Minibinder variants against mitochondrial NADPH-dependent 3-demethoxyubiquinone 3-hydroxylase

Target sequence: MSGAGAIAAASVGCLRTGVPRPFSAYGRGLIIRCHSTGMTLDNINRAAVDQIIRVDHAGEYGANRIYAGQMAVLGRTSVGPVIQKMWDQEKNHLKKFNELMVAFRVRPTVLMPLWNVAGFALGAGTALLGKEGAMACTVAVEESIAHHYNNQIRMLMEEDAEKYEELLQVIKQFRDEELEHHDTGLEHDAELAPAYTLLKRLIQAGCSAAIYLSERF

Starting binder sequence: ADLEFVIVTLGYKAIVKMYKYKKAYGPHPLLMKLIKLFIRAFDKSGDKVYARIKKKRDSTKSKKKRKMYEAELRWLKFEQRVVKEIKKDLGL

Structure prediction before any mutation:
Amino acid sequence: MSGAGAIAAASVGCLRTGVPRPFSAYGRGLIIRCHSTGMTLDNINRAAVDQIIRVDHAGEYGANRIYAGQMAVLGRTSVGPVIQKMWDQEKNHLKKFNELMVAFRVRPTVLMPLWNVAGFALGAGTALLGKEGAMACTVAVEESIAHHYNNQIRMLMEEDAEKYEELLQVIKQFRDEELEHHDTGLEHDAELAPAYTLLKRLIQAGCSAAIYLSERF
Amino acid sequence: ADLEFVIVTLGYKAIVKMYKYKKAYGPHPLLMKLIKLFIRAFDKSGDKVYARIKKKRDSTKSKKKRKMYEAELRWLKFEQRVVKEIKKDLGL
């Protein structure tokens, strides 16, 4: 249950006076982008980027599983197309973080199998409460992910906004799309879910725990 | 679907996915602890859930429900066989 992201490449200017270097392109897609982006394996805080990519991938993966669970219950109902549209965007987010994992040699969280099952169970379980339950789940999760992305944006901007511009643009785009999903959930009666406030709090506590664990494992 | 079957099958799916992670990315101490924990829980509950679903199958008058329970029993046996093979491969 962690962050979402979209792949609009963030561009970061990196001014190095006086010494251009030729770059080796093979097997290092982001090294080629050093001249246009400022991010390479050689010039980044690897521990921070590794953590960000791992946890955001875990979140996009978990969100994908939640939508899969919702579709299993509600896919043939009138809200099915609404859920499918949101899920299609999350698939693009996951694709981008898969690409970033390869580029920066980041392994997925060891907890990914747990998020696979827990995400599907959460999505299907809340969808069994009806459209309102599924939308309440979406609202709770997307709010948590958007908050998480905002924290990452703040951290990267404070360290070096120009160096991390490509990653910042991805996270900002994905944060904005998560907020769109949040608003869609509210528009489709999320707040009418049984025990909405309690359900939302429980889901968001679970999201916080999942983010915390996925940052570390 | 029977709730006990669903819960056991979720545990089964987690075991399979963790095993696939181990094969793709290698062992990790936490991952191996989780695999063993889930396998232990699955072994403790599998035969009990099977027996309870079998009772429901034998006592129901609904032909539709009987077919559902029969499918669940076949799936549970399949899951048990897969977990047994995973245990062999992991040396458990």

The target is mitochondrial NADPH-dependent 3-demethoxyubiquinone 3-hydroxylase, and the site is largely nonpolar. Its helical part includes Leu111, Pro113, Leu114, Asn116, Val117, Phe120 and Ala121, along with Arg65. Loops supply Arg107, Pro108, Thr109, Val110 and Phe217. The 92-residue starting binder meets this surface with its first helix, the following loop and part of its second helix.

All structures and binding outcomes here are computed, and none has been measured. Each candidate carries one mutation and is compared with the parent, the best design up to that point.

We begin with p.Phe38Leu in the binder's second helix, where the phenylalanine just grazes target Leu114. With this mutation, the binder is predicted to grip the target far worse. No reliable bound pose emerges. So light a contact hardly explains the loss, though the ring may also support the binder's own packing.

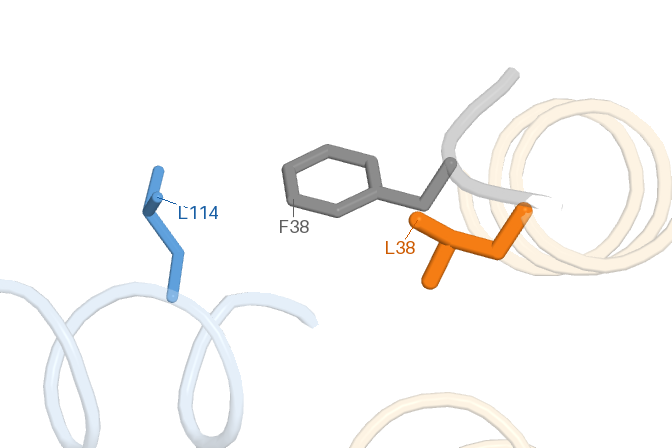
The p.Phe38Leu site beside target Leu114, with the old side chain in gray, the new one in orange and the target in blue. Dashes in these pictures mark polar contacts in a single prediction; the text follows the consensus of the predictions, so the two can differ.

In the binder's loop, p.His28Phe replaces a histidine resting on target Val110. The computed verdict is greatly reduced binding. The candidate cannot be placed with confidence. Phenylalanine might seem a natural partner for valine, so perhaps the histidine's smaller ring or its polar nitrogens help shape the loop.

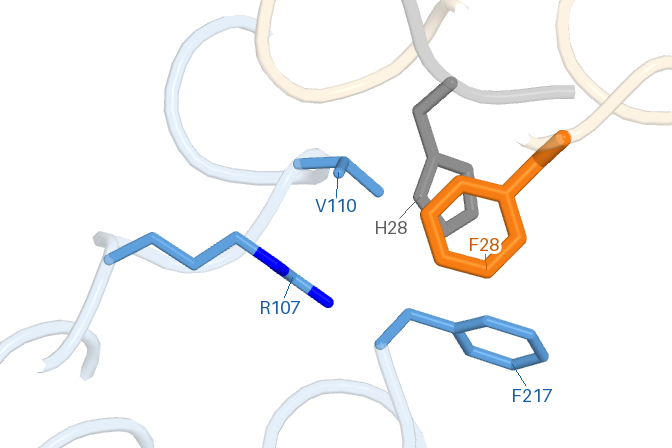
The p.His28Phe variant laid onto the parent's pose, with target Arg107, Val110 and Phe217.

The mutation p.Leu30Met changes a second-helix leucine that lies against target Phe217. Here predicted binding goes down sharply. There is no convincing pose to inspect, but a branched leucine may present a firmer surface to the ring than flexible methionine does.

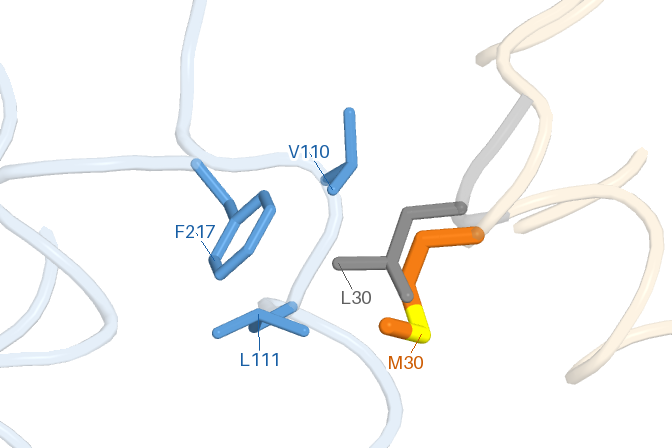
The p.Leu30Met site with target Val110, Leu111 and Phe217.

In the third helix, p.Trp75Ile replaces a tryptophan that has no consistent contact with the target. This variant's modelled affinity is greatly increased relative to the parent. The isoleucine makes no lasting contact either, but binder Ala14 now sits against target Val117. The effect is presumably indirect, with the smaller side chain perhaps letting the helices settle differently. This candidate becomes the parent.

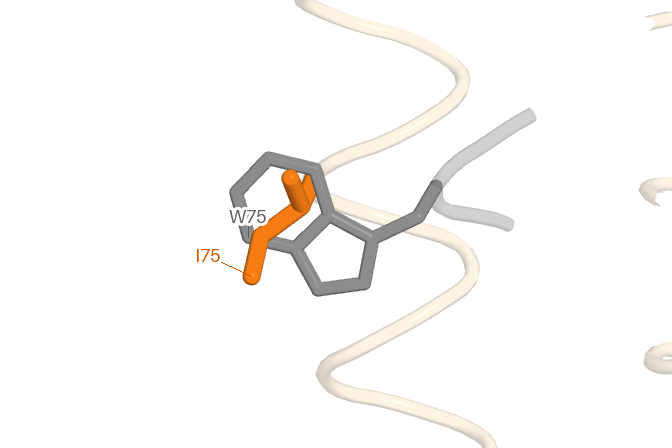
The p.Trp75Ile site, with no target residue near enough to show.

On the first helix, p.Lys17Met changes a lysine lying across target Pro113 and Asn116. The expected consequence is strengthened binding. Methionine keeps both contacts, although binder Phe38 loses its touch on target Leu114. The lysine was probably contributing through its hydrocarbon stem, and methionine offers similar reach without a charge to partly bury. The mutation is carried forward alongside Ile75.

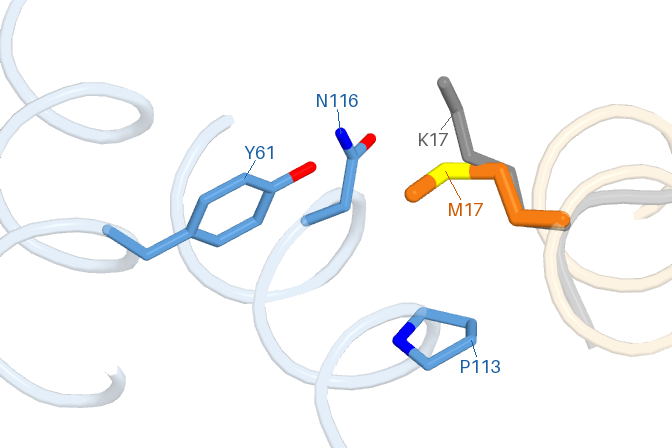
The p.Lys17Met site with target Tyr61, Pro113 and Asn116.

One turn away, p.Lys13Ala removes a binder lysine whose positive charge lies close to that of target Arg65. With alanine here, the binder is predicted to hold the target far less well. It finds no dependable pose. Relieving charge repulsion would ordinarily help, so the parent's contacts do not explain this result.

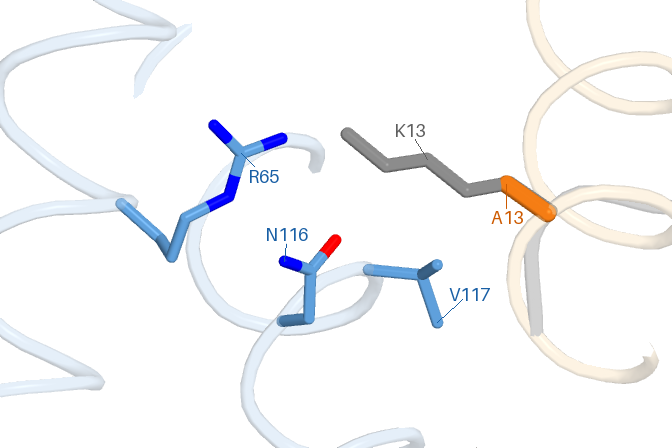
The p.Lys13Ala variant laid onto the parent's pose, with target Arg65, Asn116 and Val117.

The candidate p.Met17Tyr puts an aromatic ring where the binder's methionine meets target Pro113 and Asn116. The verdict is a large reduction in predicted binding. The bound arrangement becomes uncertain. A broad, rigid ring may simply fit poorly in a space that accepts a slender aliphatic chain.

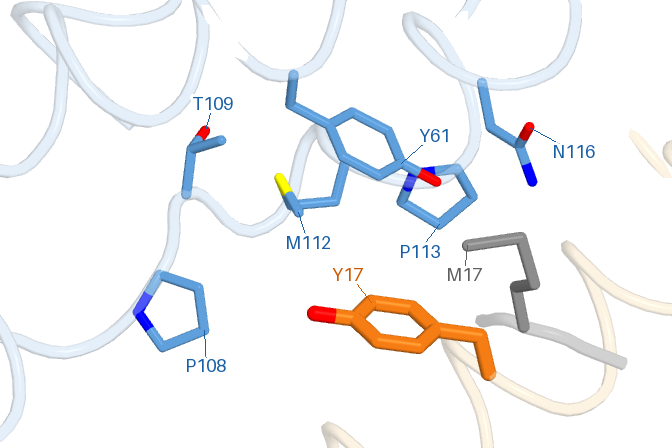
The p.Met17Tyr site among target Tyr61, Pro108, Thr109, Met112, Pro113 and Asn116.

Back in the loop, p.His28Glu exchanges the histidine on target Val110 for an acidic residue. Computed binding falls steeply. No trustworthy pose results, and a carboxylate would be a poor neighbor for valine. Since phenylalanine also loses here, the position may need histidine's particular mix of shape and polarity.

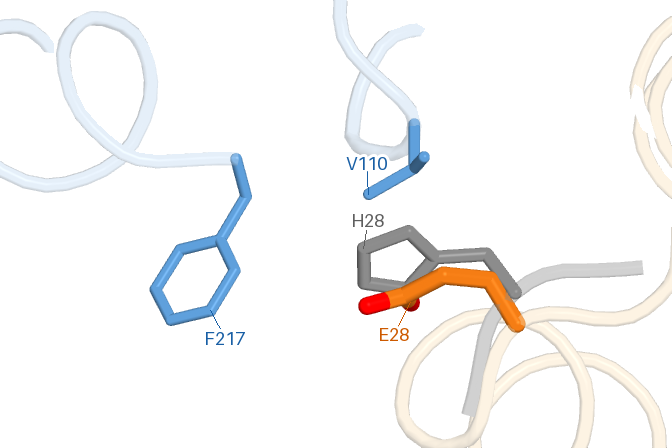
The p.His28Glu site with target Val110 and Phe217.

The mutation p.Arg74Lys keeps the positive charge at a third-helix position that has no persistent target contact. The variant's predicted affinity is much lower than the parent's. Lys74 does not engage the target either, yet binder Leu10 and Ala14 both leave target Val117, and binder Lys13 moves away from target Arg65. As with position 75, the third helix seems to influence how the first is presented. Arg74 stays.

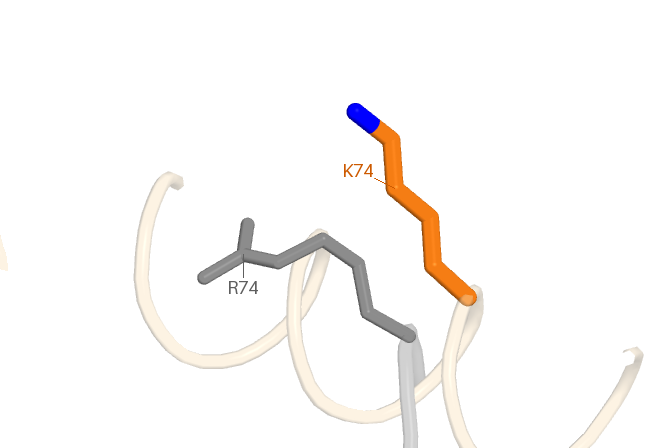
The p.Arg74Lys site, with no target residue within drawing range.

With p.Met17Leu, a branched side chain replaces the methionine against target Pro113 and Asn116. The modelled consequence is stronger binding. Leucine retains both partners, the pose shifts, and binder Phe38 regains target Leu114. Leucine probably covers this patch with less flexibility to give up on binding. The new parent carries Leu17 and Ile75.

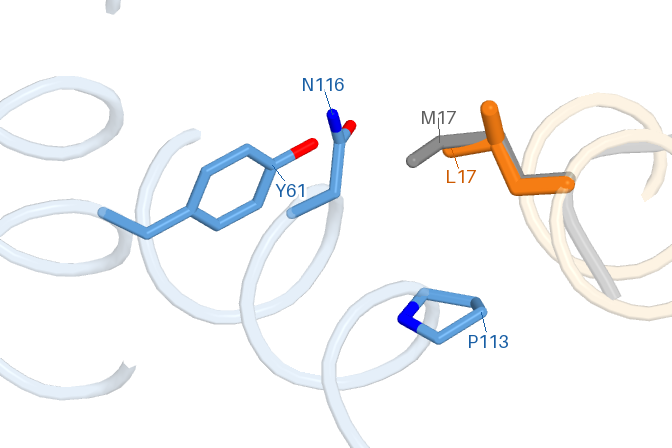
The p.Met17Leu site with target Tyr61, Pro113 and Asn116.

In this parent, binder Lys13 is still near target Arg65 and also leans on target Val117; p.Lys13Asn makes it shorter and neutral. With asparagine, the binder is expected to grip the target worse. The pose changes, and Asn13 hydrogen-bonds to the backbone of target Ser11 while touching Ser11 and Leu15. Binder Phe5, Val6 and Val16 pick up target Ala8, Ile7 and Leu15, respectively, but binder Ala14 loses Val117. The new contacts near the target's N terminus apparently do not make up for a poorer fit around Val117.

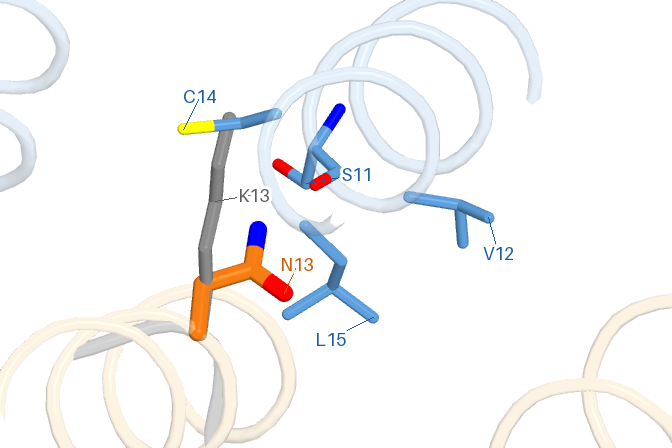
The p.Lys13Asn site with the parent laid onto the new pose, showing target Ser11, Val12, Cys14 and Leu15.

In the second helix, p.Leu31Phe enlarges a leucine that only brushes target Val110. Predicted binding goes down a long way. The candidate has no well-defined position on the target. The ring may crowd either the interface or the binder's own helices.

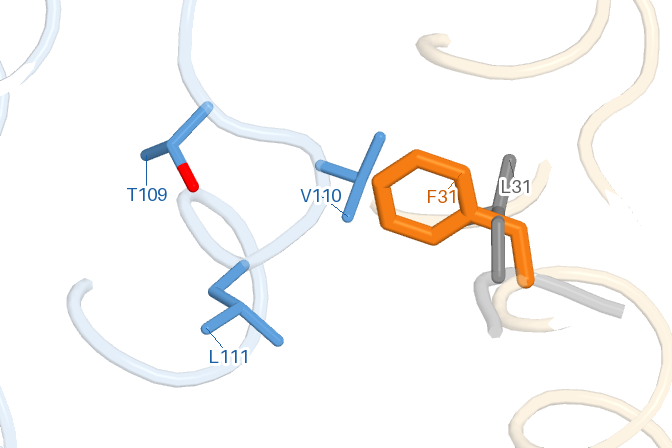
The p.Leu31Phe variant laid onto the parent's pose, with target Thr109, Val110 and Leu111.

The mutation p.Lys13Ala now comes up in the Leu17 parent, where the lysine touches target Val117 as well as lying near Arg65. This variant's computed affinity is greatly decreased. The binder shifts, Ala13 makes no stable contact, and binder Ala14 comes off Val117. Both shorter replacements thus disturb this region, suggesting that lysine's long side chain helps seat the helix. Its own contact with Val117 is unlikely to be the whole reason, because alanine also loses in the earlier parent, which lacks that contact.

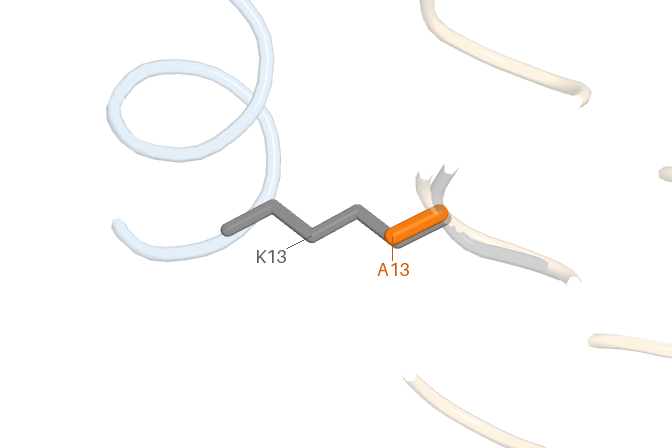
The p.Lys13Ala site with the parent laid onto the new pose and no target residue close enough to show.

On the first helix, p.Met18Val shortens a methionine that rests against target Pro113. The predicted consequence is severely weakened binding. No credible pose is found. Valine may fall short of the proline, and its branching next to the backbone is less favorable in a helix.

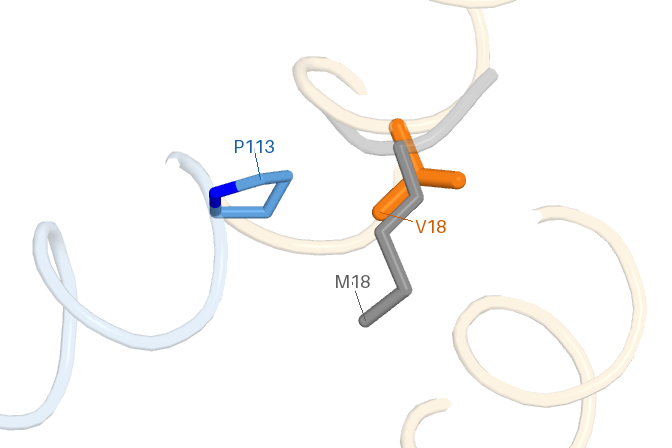
The p.Met18Val site with target Pro113.

The candidate p.Met18Leu replaces that same methionine on target Pro113 with leucine. With this change, the modelled grip on the target is far worse. Leu18 still reaches Pro113, but the binder moves, bringing its Leu31 onto target Val110 and taking its Ala14 off target Val117. Taken with valine, this suggests that position 18 needs a long, unbranched chain, even though leucine suits the position next door.

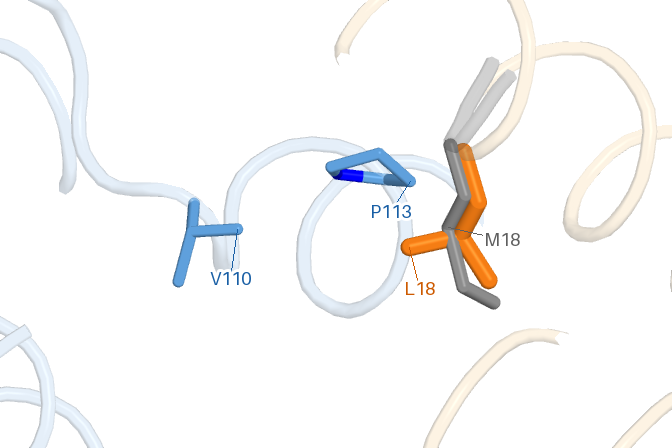
The p.Met18Leu site with target Val110 and Pro113.

The mutation p.Leu30Tyr sets an aromatic residue where the binder's leucine meets target Phe217. The computed verdict is much reduced binding. Tyrosine keeps the contact with Phe217, but in a shifted pose. Making room for the ring may compromise the fit elsewhere, and the loss with methionine also points to a preference for leucine's compact shape.

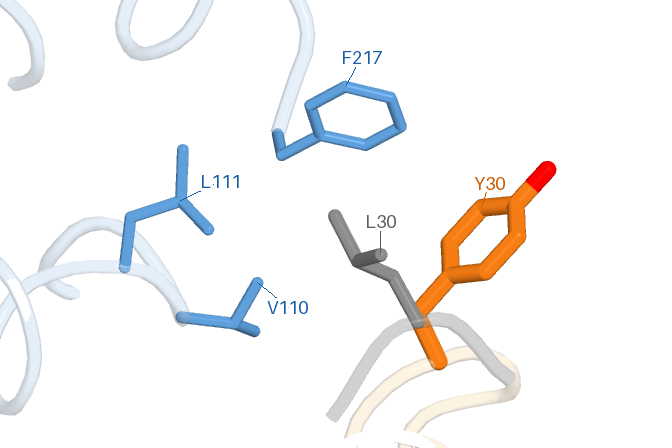
The p.Leu30Tyr site with target Val110, Leu111 and Phe217.

With p.Leu17Val, the binder side chain spanning target Pro113 and Asn116 becomes one carbon smaller. Expected binding drops sharply. Valine keeps Pro113 but loses Asn116, the pose shifts, and binder Ala14 parts from target Val117. Being nonpolar is apparently not enough here without the reach to cover both partners.

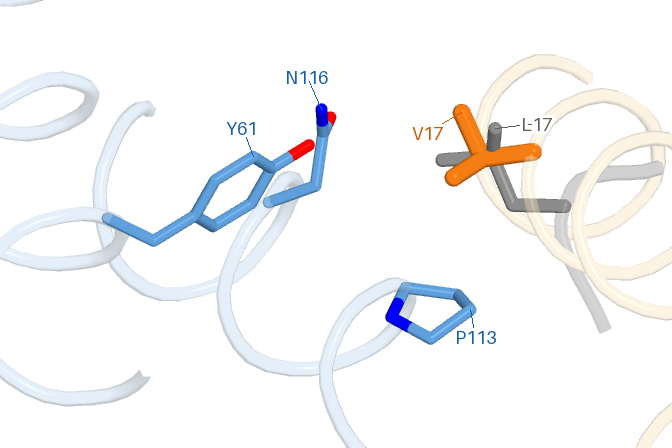
The p.Leu17Val site with target Tyr61, Pro113 and Asn116.

The best design overall carries p.Lys17Leu and p.Trp75Ile, and is predicted to bind far better than the starting binder, with a confidently modelled interface.

Final binder sequence: ADLEFVIVTLGYKAIVLMYKYKKAYGPHPLLMKLIKLFIRAFDKSGDKVYARIKKKRDSTKSKKKRKMYEAELRILKFEQRVVKEIKKDLGL

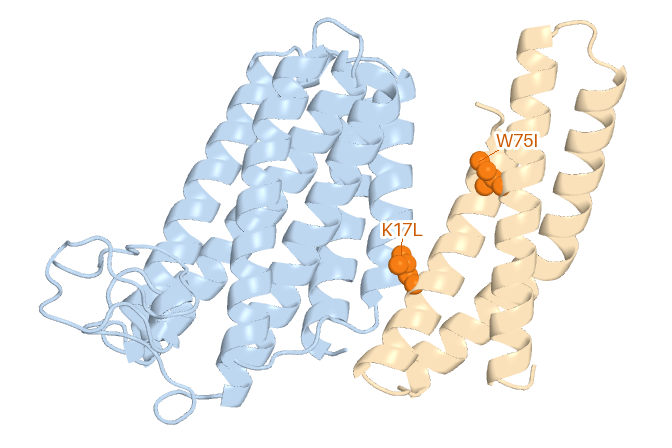
The whole final complex, with the target in pale blue, the binder in pale orange and the side chains that differ from the start as orange spheres.

The predictions favor a binder whose first helix lays closely fitted, mostly nonpolar side chains along the target. Binder Leu10 covers target Val117 and Ala121, while binder Lys13 and Ala14 also meet Val117, and several losing candidates give up that Ala14 contact. Position 17 does best with an uncharged aliphatic chain that reaches both target Pro113 and Asn116, with leucine ahead of methionine and methionine ahead of lysine. Position 18 prefers methionine against Pro113. Farther along, binder Tyr21 hydrogen-bonds to target Arg107 and the backbone of Pro108 and lies against Pro108, Thr109 and Val110, while binder Tyr25 also rests on Pro108, though neither tyrosine is tested by mutation.

Beyond that helix, the predictions favor keeping binder His28 on target Val110, Leu30 on target Phe217 and Phe38 on target Leu114, with the binder's Arg74 and Ile75 apparently helping from outside the interface. They disfavor new aromatic bulk at binder positions 17, 28, 30 and 31, valine at 17 or 18, an acid at 28, and shortening Lys13 despite the like charge nearby. Even conservative exchanges at positions 18, 30 and 74 carry a large predicted cost, so side-chain length and shape seem to matter here as much as chemical class.